Designing an antibody Fv against a helix-turn-helix protein

The target is a helix-turn-helix domain-containing protein from Oscillospiraceae.

Target sequence: MKFYEINGKRNLCGDRIREARQKRRLSQSDLCKLLQLRGIMVERDVISRMESGSRIVTDFEAVAIAEVLEVPVLWLLGKE

Starting antibody, with the heavy chain (HC) and light chain (LC) each numbered sequentially: VH: EVQLLESGGGLVQPGGSLRLSCAASGFTFSNYYMTWVRQAPGKGLEWVSSITMGGFSTYYADSVKGRFTISRDNSKNTLYLQMNSLRAEDTAVYYCAKEKGYYPSKNTEALWGRGTLVTVSS VL: DIQMTQSPSSLSASVGDRVTITCRASQSVFHLLNWYQQKPGKAPKLLIYAADRLESGVPSRFSGSGSGTDFTLTISSLQPEDFATYYCQQRIFPQLTFGQGTKLEIK

The two are predicted to dock like this:
Amino acid sequence: MKFYEINGKRNLCGDRIREARQKRRLSQSDLCKLLQLRGIMVERDVISRMESGSRIVTDFEAVAIAEVLEVPVLWLLGKE
Amino acid sequence: EVQLLESGGGLVQPGGSLRLSCAASGFTFSNYYMTWVRQAPGKGLEWVSSITMGGFSTYYADSVKGRFTISRDNSKNTLYLQMNSLRAEDTAVYYCAKEKGYYPSKNTEALWGRGTLVTVSS
Amino acid sequence: DIQMTQSPSSLSASVGDRVTITCRASQSVFHLLNWYQQKPGKAPKLLIYAADRLESGVPSRFSGSGSGTDFTLTISSLQPEDFATYYCQQRIFPQLTFGQGTKLEIK
Repeated sequence: MKFYEINGKRNLCGDRIREARQKRRLSQSDLCKLLQLRGIMVERDVISRMESGSRIVTDFEAVAIAEVLEVPVLWLLGKE
Repeated sequence: EVQLLESGGGLVQPGGSLRLSCAASGFTFSNYYMTWVRQAPGKGLEWVSSITMGGFSTYYADSVKGRFTISRDNSKNTLYLQMNSLRAEDTAVYYCAKEKGYYPSKNTEALWGRGTLVTVSS
Repeated sequence: DIQMTQSPSSLSASVGDRVTITCRASQSVFHLLNWYQQKPGKAPKLLIYAADRLESGVPSRFSGSGSGTDFTLTISSLQPEDFATYYCQQRIFPQLTFGQGTKLEIK
């Protein structure tokens, strides 16, 4: 079974995660730590793969990322 | 023009209740986290409560948890703060704040309303 | 909770002076630190976000620096309109705690 890929990506939000993270002056490690405070137990290399589009971002993860980075969920998903 | 206008403040006895409103205009209200911040007379700023864009999550300072309820009606562009079991230390000017957007869009700058005074006197 | 401590609590300075206000967090807040200016009778205004990024419309004489627990707001050449109280605020959402404020008086 092929995992969900659209235009070679496994998520909709990777580029926008990177953009919003960099606007906040957060390293990938910083974002990882902030997500862990919310119970999203991911390592820094997972953040890197989310941003490159090579890893699925779950709806729980997308909502937590949007809250941490203070951006709209729809914007994060490229639907705004 | 981008505006936030608080209302509903006034004089109330300890143990009483008030509901504050914040009317938003000039921006897409549903795209922004909203926050209540208060300032007691002659004192500094104190974060009170925040609410996410869709209202899914609400957050409170420990000093008001269990007594205050933040809510929003995105169809009416209005933020609310229900304040119950009021105490003298809740006396303050209450500000409504639109949080800065950290993404490319129109009207992403932070904005605060003028405030509304709540006086709780025993 | 993350406590934010500002220093000094007040200061007096002359027009043209370089002014420095500091803010210390009880634990790391990364670069998630805002600075606000509040003039008497007015709502606060955002000056600096992400520790060192200038908000639109804010004069370039304002600058921020620092990361982690120690942060500084600097006014390079004080102007008469800079008389105000300044607040830092940490931004680890959702707890958005403020420092106690620094009152700047112009001599």

Every structure and binding outcome here comes from prediction, and none has been measured.

HC Ser57 hydrogen-bonds to target Glu67. How does predicted affinity change with the swap HC Ser57Tyr?

Result: Predicted affinity falls, and the mutant cannot be placed reliably on the target. A bulky ring may not fit where the small hydroxyl does. The starting design remains the template, the best design so far.

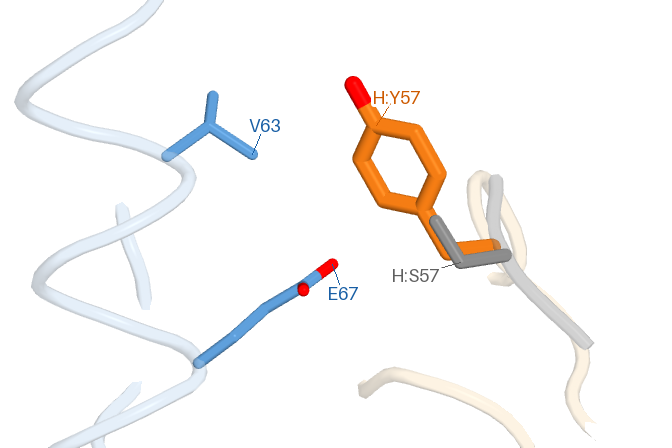
HC Ser57Tyr near target Val63 and Glu67, with the old side chain gray, the new one orange and target residues blue. Each close-up shows one of several predicted models, with close polar atoms joined by dashes; the discussion ignores those that don't recur across predictions.

LC Ile92, in CDR-L3, rests against target Leu34. Can LC Ile92Trp be regarded as beneficial?

Result: Yes, it is predicted to help, and this mutant becomes the template. Tryptophan lies along a target helix, touching Asp30, Lys33, Leu34 and Leu37, and probably buries more nonpolar surface. Elsewhere, HC Thr52 gains a hydrogen bond to target Glu67, while HC Tyr33 loses its bonds to the target backbone.

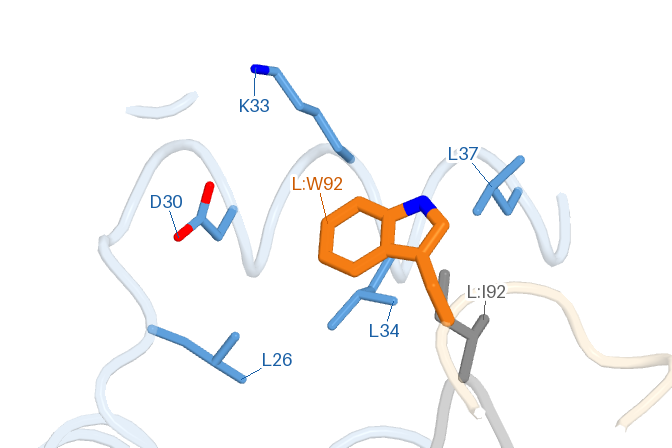
LC Ile92Trp with target Leu26, Asp30, Lys33, Leu34 and Leu37.

HC Thr52 hydrogen-bonds to target Glu67, and HC Pro104 sits against target Trp75. What is expected of HC Thr52Asp with HC Pro104Val?

Result: Predicted binding is greatly impaired relative to the template, with no dependable pose. Aspartate may repel Glu67, or losing proline may loosen CDR-H3; the two effects cannot be separated.

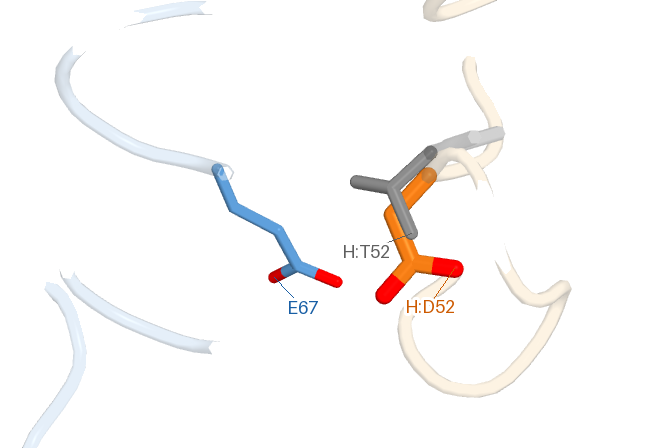
HC Thr52Asp beside target Glu67, overlaid on the template's pose.

HC Phe56 grazes target Phe60, Val63 and Glu67, while LC Arg91 forms a salt bridge with target Glu70. Does binding get worse or better with HC Phe56Leu and LC Arg91Asn?

Result: Much worse, by prediction, and the complex is uncertain. Neutral asparagine cannot keep the salt bridge, a plausible cause, though the leucine may contribute.

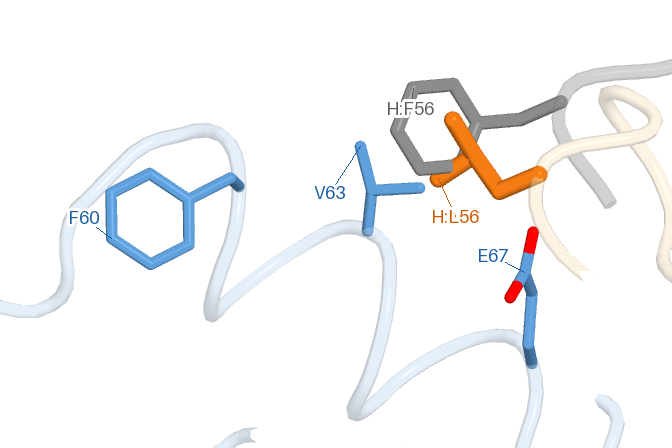
HC Phe56Leu near target Phe60, Val63 and Glu67.

LC Asp52, in CDR-L2, pairs its charge with target Arg25. Would LC Asp52Tyr make this a worse binder or a better one?

Result: Far worse in the model, which finds no convincing placement. Tyrosine removes the negative charge and adds bulk, and both probably matter beside Arg25.

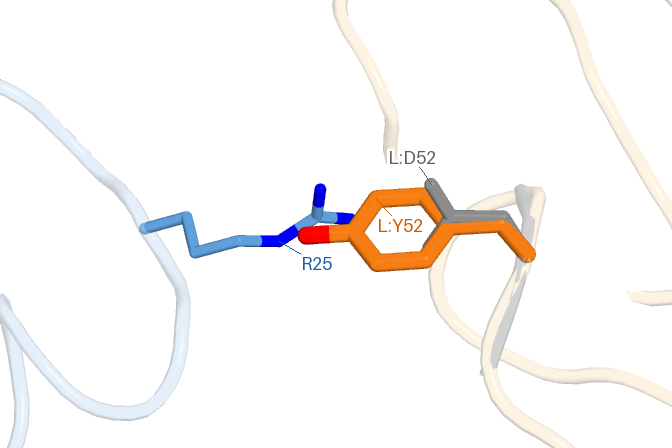
LC Asp52Tyr beside target Arg25, overlaid on the template's pose.

LC Asp52 bridges to target Arg25, and LC Trp92 covers target Asp30, Lys33, Leu34 and Leu37. Is binding preserved, improved or reduced following LC Asp52Gln and LC Trp92Asn?

Result: Predicted binding is sharply reduced, with no trustworthy pose. The mutant presumably gives up both a charge pair and a broad packing surface.

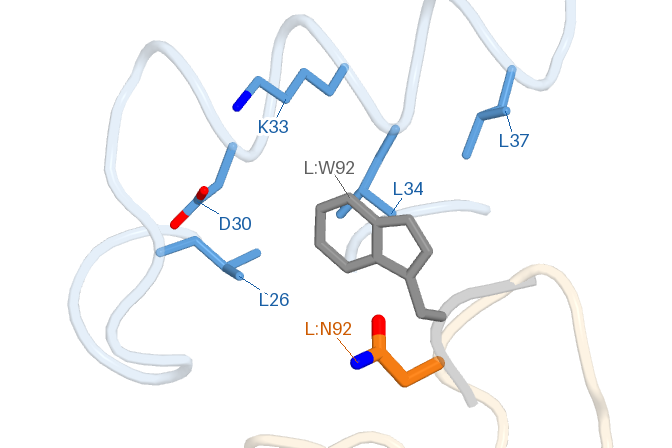
LC Trp92Asn with target Leu26, Asp30, Lys33, Leu34 and Leu37.

LC Phe93 leans on target Leu37. What happens to predicted affinity with LC Phe93Tyr?

Result: Predicted affinity holds roughly steady, and the swap is not kept. Tyrosine meets the same leucine, so its extra hydroxyl seems to add little in this template.

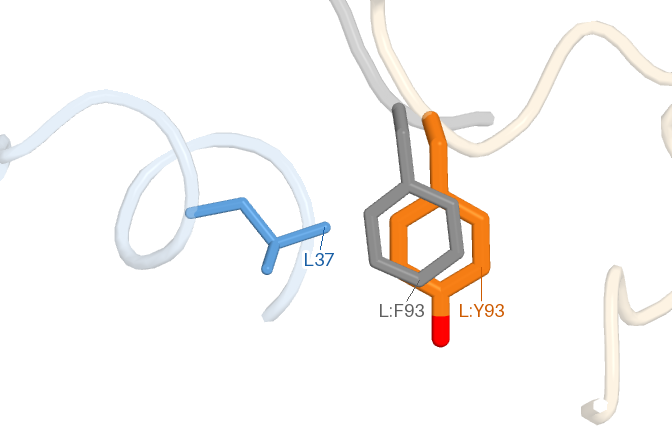
LC Phe93Tyr beside target Leu37.

HC Asn31 touches target Pro72 and hydrogen-bonds to target Glu80, while the backbone of LC Ala50 bonds to target Arg25. Are HC Asn31His and LC Ala50Arg beneficial together?

Result: No, they are predicted to be highly detrimental, and the pose is unresolved. A long, positive side chain could crowd and repel target Lys23, Arg24 and Arg25, although the histidine may share the blame.

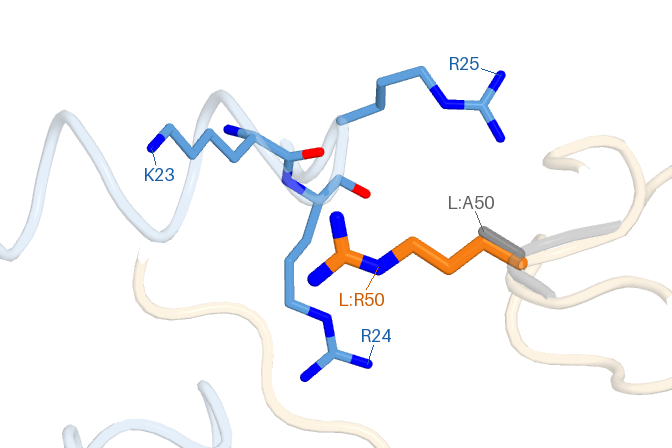
LC Ala50Arg near target Lys23, Arg24 and Arg25, overlaid on the template's pose.

HC Tyr102 lies against target Arg24 and Glu70, and LC Pro94 against target Arg38. How should a mutant with HC Tyr102Phe and LC Pro94Leu compare with the template?

Result: Binding is expected to be severely impaired, and no reliable complex emerges. The missing hydroxyl, a CDR-L3 no longer stiffened by proline, or both could be responsible.

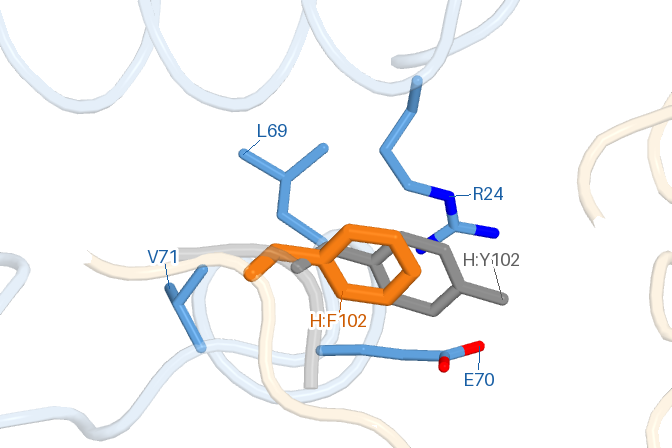
HC Tyr102Phe with target Arg24, Leu69, Glu70 and Val71.

HC Tyr33 now only brushes target Glu67, and HC Phe56 skims target Phe60, Val63 and Glu67. Does binding get worse or better with HC Tyr33His and HC Phe56Arg?

Result: Better, according to the prediction, and both swaps enter the template. HC His33 hydrogen-bonds to the backbone of target Glu67 and fits against Glu67 and Glu70. HC Arg56 forms a salt bridge with Glu67, while HC Thr52 loses its hydrogen bond there. Polar partners appear to suit this acidic patch, though neither swap can be credited alone.

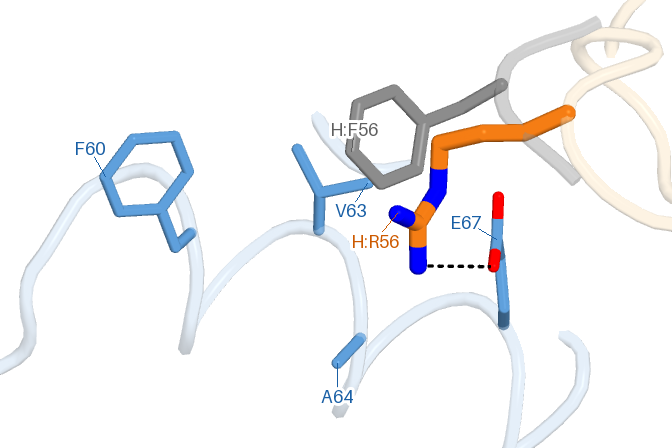
HC Phe56Arg with target Phe60, Val63, Ala64 and Glu67.

HC Tyr59 lightly touches target Arg38, and framework residue LC Tyr49 just reaches target Lys23. Would HC Tyr59Asp with LC Tyr49Trp make binding worse or better?

Result: Much worse, as modelled. The aspartate finds no stable partner, and the tryptophan still only grazes Lys23. Hydrogen bonds from HC Tyr102 and LC Arg53 to the backbones of target Glu70 and Lys23, respectively, disappear. One or both replaced tyrosines may help position other interface residues.

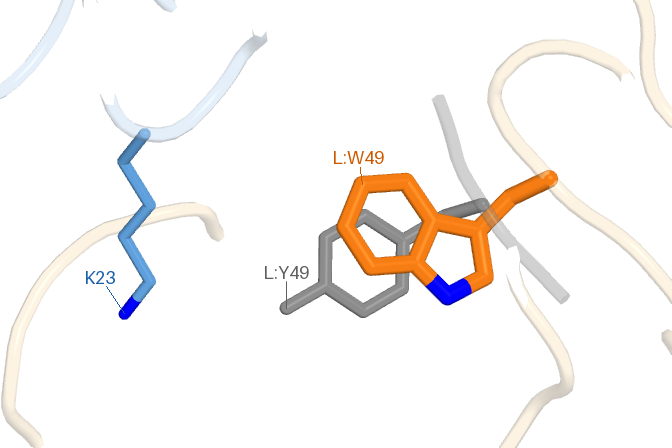
LC Tyr49Trp beside target Lys23.

HC Asn31, in CDR-H1, rests on target Pro72. Is binding preserved, improved or reduced following HC Asn31Asp?

Result: Predicted binding is reduced. Aspartate keeps the proline contact but brings a negative charge near target Glu80. Since the shape hardly changes, repulsion is the likely reason.

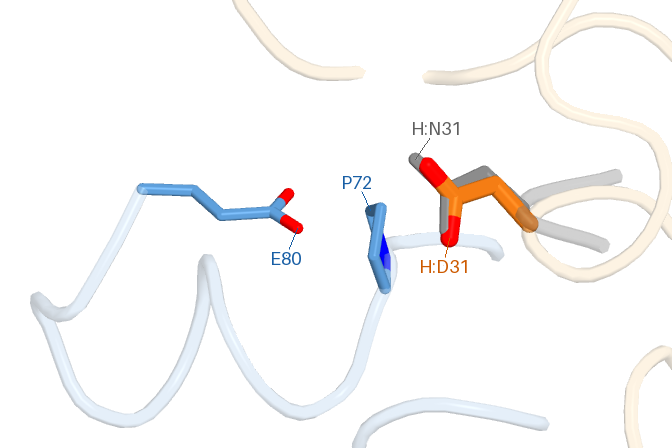
HC Asn31Asp with target Pro72 and Glu80.

HC Thr52 touches target Glu67. HC Tyr102 contacts target Lys23, Arg24 and Glu70, bonding backbone to backbone with the last. How does predicted affinity respond to HC Thr52Asn and HC Tyr102Lys?

Result: Predicted affinity falls steeply. Asparagine still meets Glu67, but lysine retains only the Arg24 contact. HC His33 and HC Met53 also lose touch with Glu70, and His33 drops its bond to Glu67. New contacts, including HC Tyr103 with target Glu19, apparently cannot compensate. Either swap might shift the loops around the acidic patch.

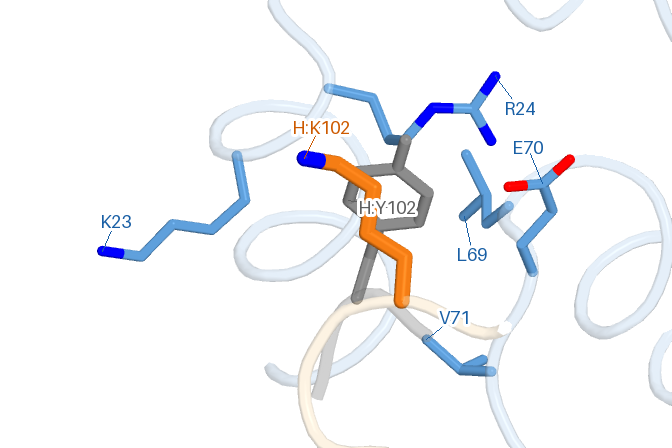
HC Tyr102Lys with target Lys23, Arg24, Leu69, Glu70 and Val71.

LC Leu32 nestles against target Leu26 and Leu34, while LC Ala50 touches target Arg24 and Arg25 and makes a backbone bond to the latter. Do LC Leu32Ala and LC Ala50Tyr benefit binding?

Result: No, the predicted harm is large, and no clear pose is found. Trimming the leucine may leave a hydrophobic gap, while tyrosine may be too big for the alanine's place.

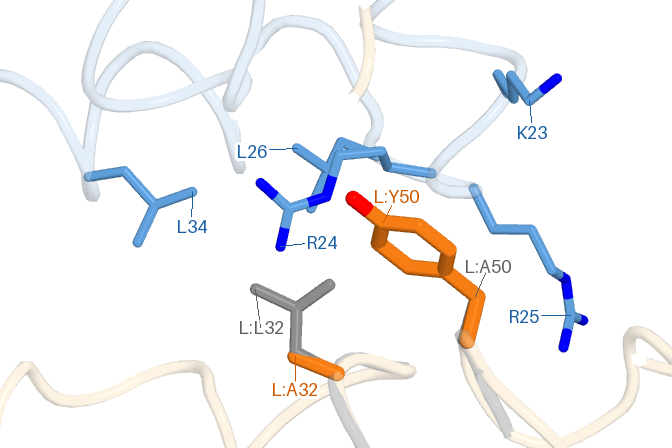
LC Ala50Tyr and LC Leu32Ala near target Lys23 to Leu26 and Leu34, overlaid on the template's pose.

HC Tyr102 contacts target Lys23, Arg24 and Glu70. LC Arg53 bonds to the backbone of target Lys23 but lies against target Arg25, another positive charge. What is expected of HC Tyr102Ala with LC Arg53Asp?

Result: Predicted binding is comparable to that of the template, which stays unchanged. Alanine keeps the backbone bond and packing with Glu70, and aspartate forms a salt bridge with Arg25. Among other shifts, HC Tyr103 leaves target Val71 and Pro72. Better charge matching may offset the lost packing.

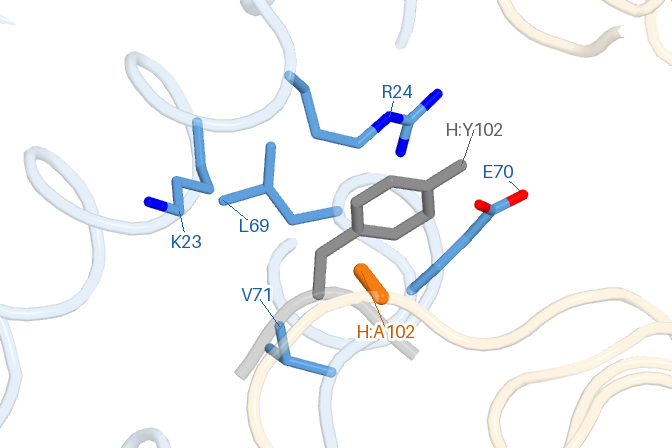
HC Tyr102Ala with target Lys23, Arg24, Leu69, Glu70 and Val71.

LC Phe30 hardly reaches target Asp30 and Lys33, and LC Phe93 has no consistent contact in this template. Does binding get worse or better with LC Phe30Leu and LC Phe93Tyr?

Result: Far better, by prediction, and both swaps join the template. Leucine settles against Asp30, and tyrosine against target Leu37. LC Pro94 meets target Arg38 and HC Thr52 regains its bond to target Glu67, though LC Leu32 leaves target Leu26. The light chain may now sit better along the helix. LC Phe93Tyr alone makes little difference on an earlier template, so the gain could reflect the leucine, the pairing or the changed background.

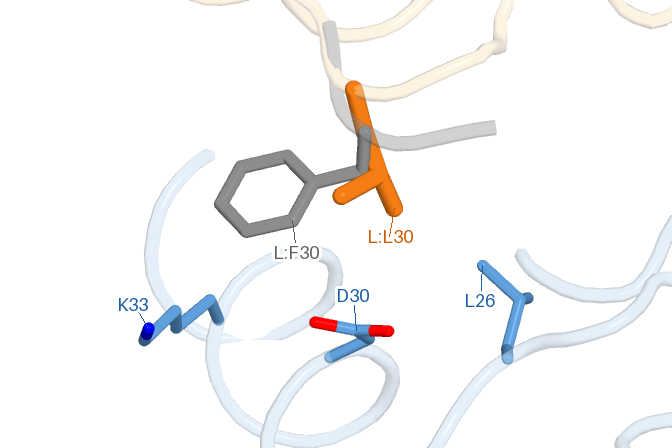
LC Phe30Leu with target Leu26, Asp30 and Lys33.

LC Asp52 still holds its salt bridge to target Arg25. Is binding preserved, improved or reduced following LC Asp52Asn?

Result: Predicted binding is reduced, and the template stands. Asparagine hydrogen-bonds to Arg25 with nearly the same shape, which suggests that the charge itself matters.

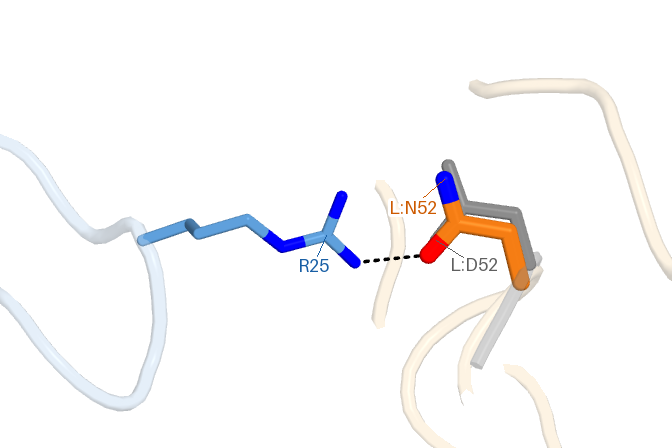
LC Asp52Asn beside target Arg25.

The best design overall carries HC Tyr33His, HC Phe56Arg, LC Phe30Leu, LC Ile92Trp and LC Phe93Tyr. It is predicted to bind far better than the start, and its interface is modelled with confidence.

Final sequence: VH: EVQLLESGGGLVQPGGSLRLSCAASGFTFSNYHMTWVRQAPGKGLEWVSSITMGGRSTYYADSVKGRFTISRDNSKNTLYLQMNSLRAEDTAVYYCAKEKGYYPSKNTEALWGRGTLVTVSS VL: DIQMTQSPSSLSASVGDRVTITCRASQSVLHLLNWYQQKPGKAPKLLIYAADRLESGVPSRFSGSGSGTDFTLTISSLQPEDFATYYCQQRWYPQLTFGQGTKLEIK

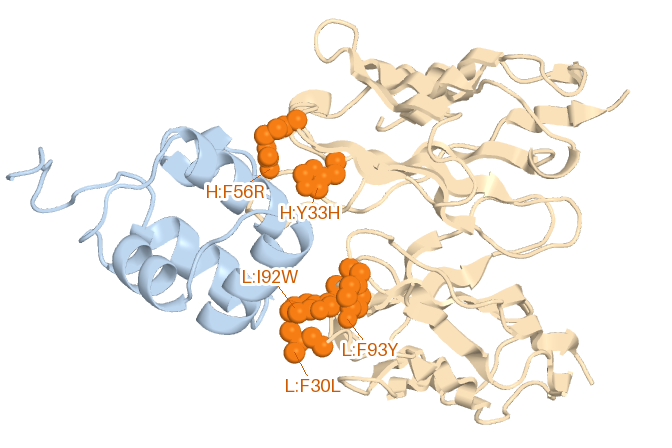
The whole final complex, with the target pale blue, the binder pale orange and side chains that differ from the start as orange spheres.

The predictions favor a binder that matches two oppositely charged patches. Target Glu67 and Glu70 suit positive or hydrogen-bonding partners, supplied by HC His33, HC Thr52, HC Arg56, LC Arg91 and the backbone of HC Tyr102. Target Arg25 suits an acid at LC position 52, where every neutral replacement tried belongs to a mutant that fares worse.

They also favor broad packing around those charges. A large aromatic at LC position 92 covers the target helix from Asp30 to Leu37, flanked by LC Leu30, Leu32 and Tyr93. HC Met53, Tyr103 and Pro104 together cover target Val71, Pro72 and Trp75.

The predictions argue against an acid at HC position 31, near target Glu80, and a bulky ring at HC position 57. Less certainly, because the evidence comes from paired swaps, they discourage enlarging LC Ala50, shrinking LC Leu32, putting an acid at HC position 52, and replacing LC Arg91, the prolines at HC 104 and LC 94, or the peripheral tyrosines at HC 59 and LC 49.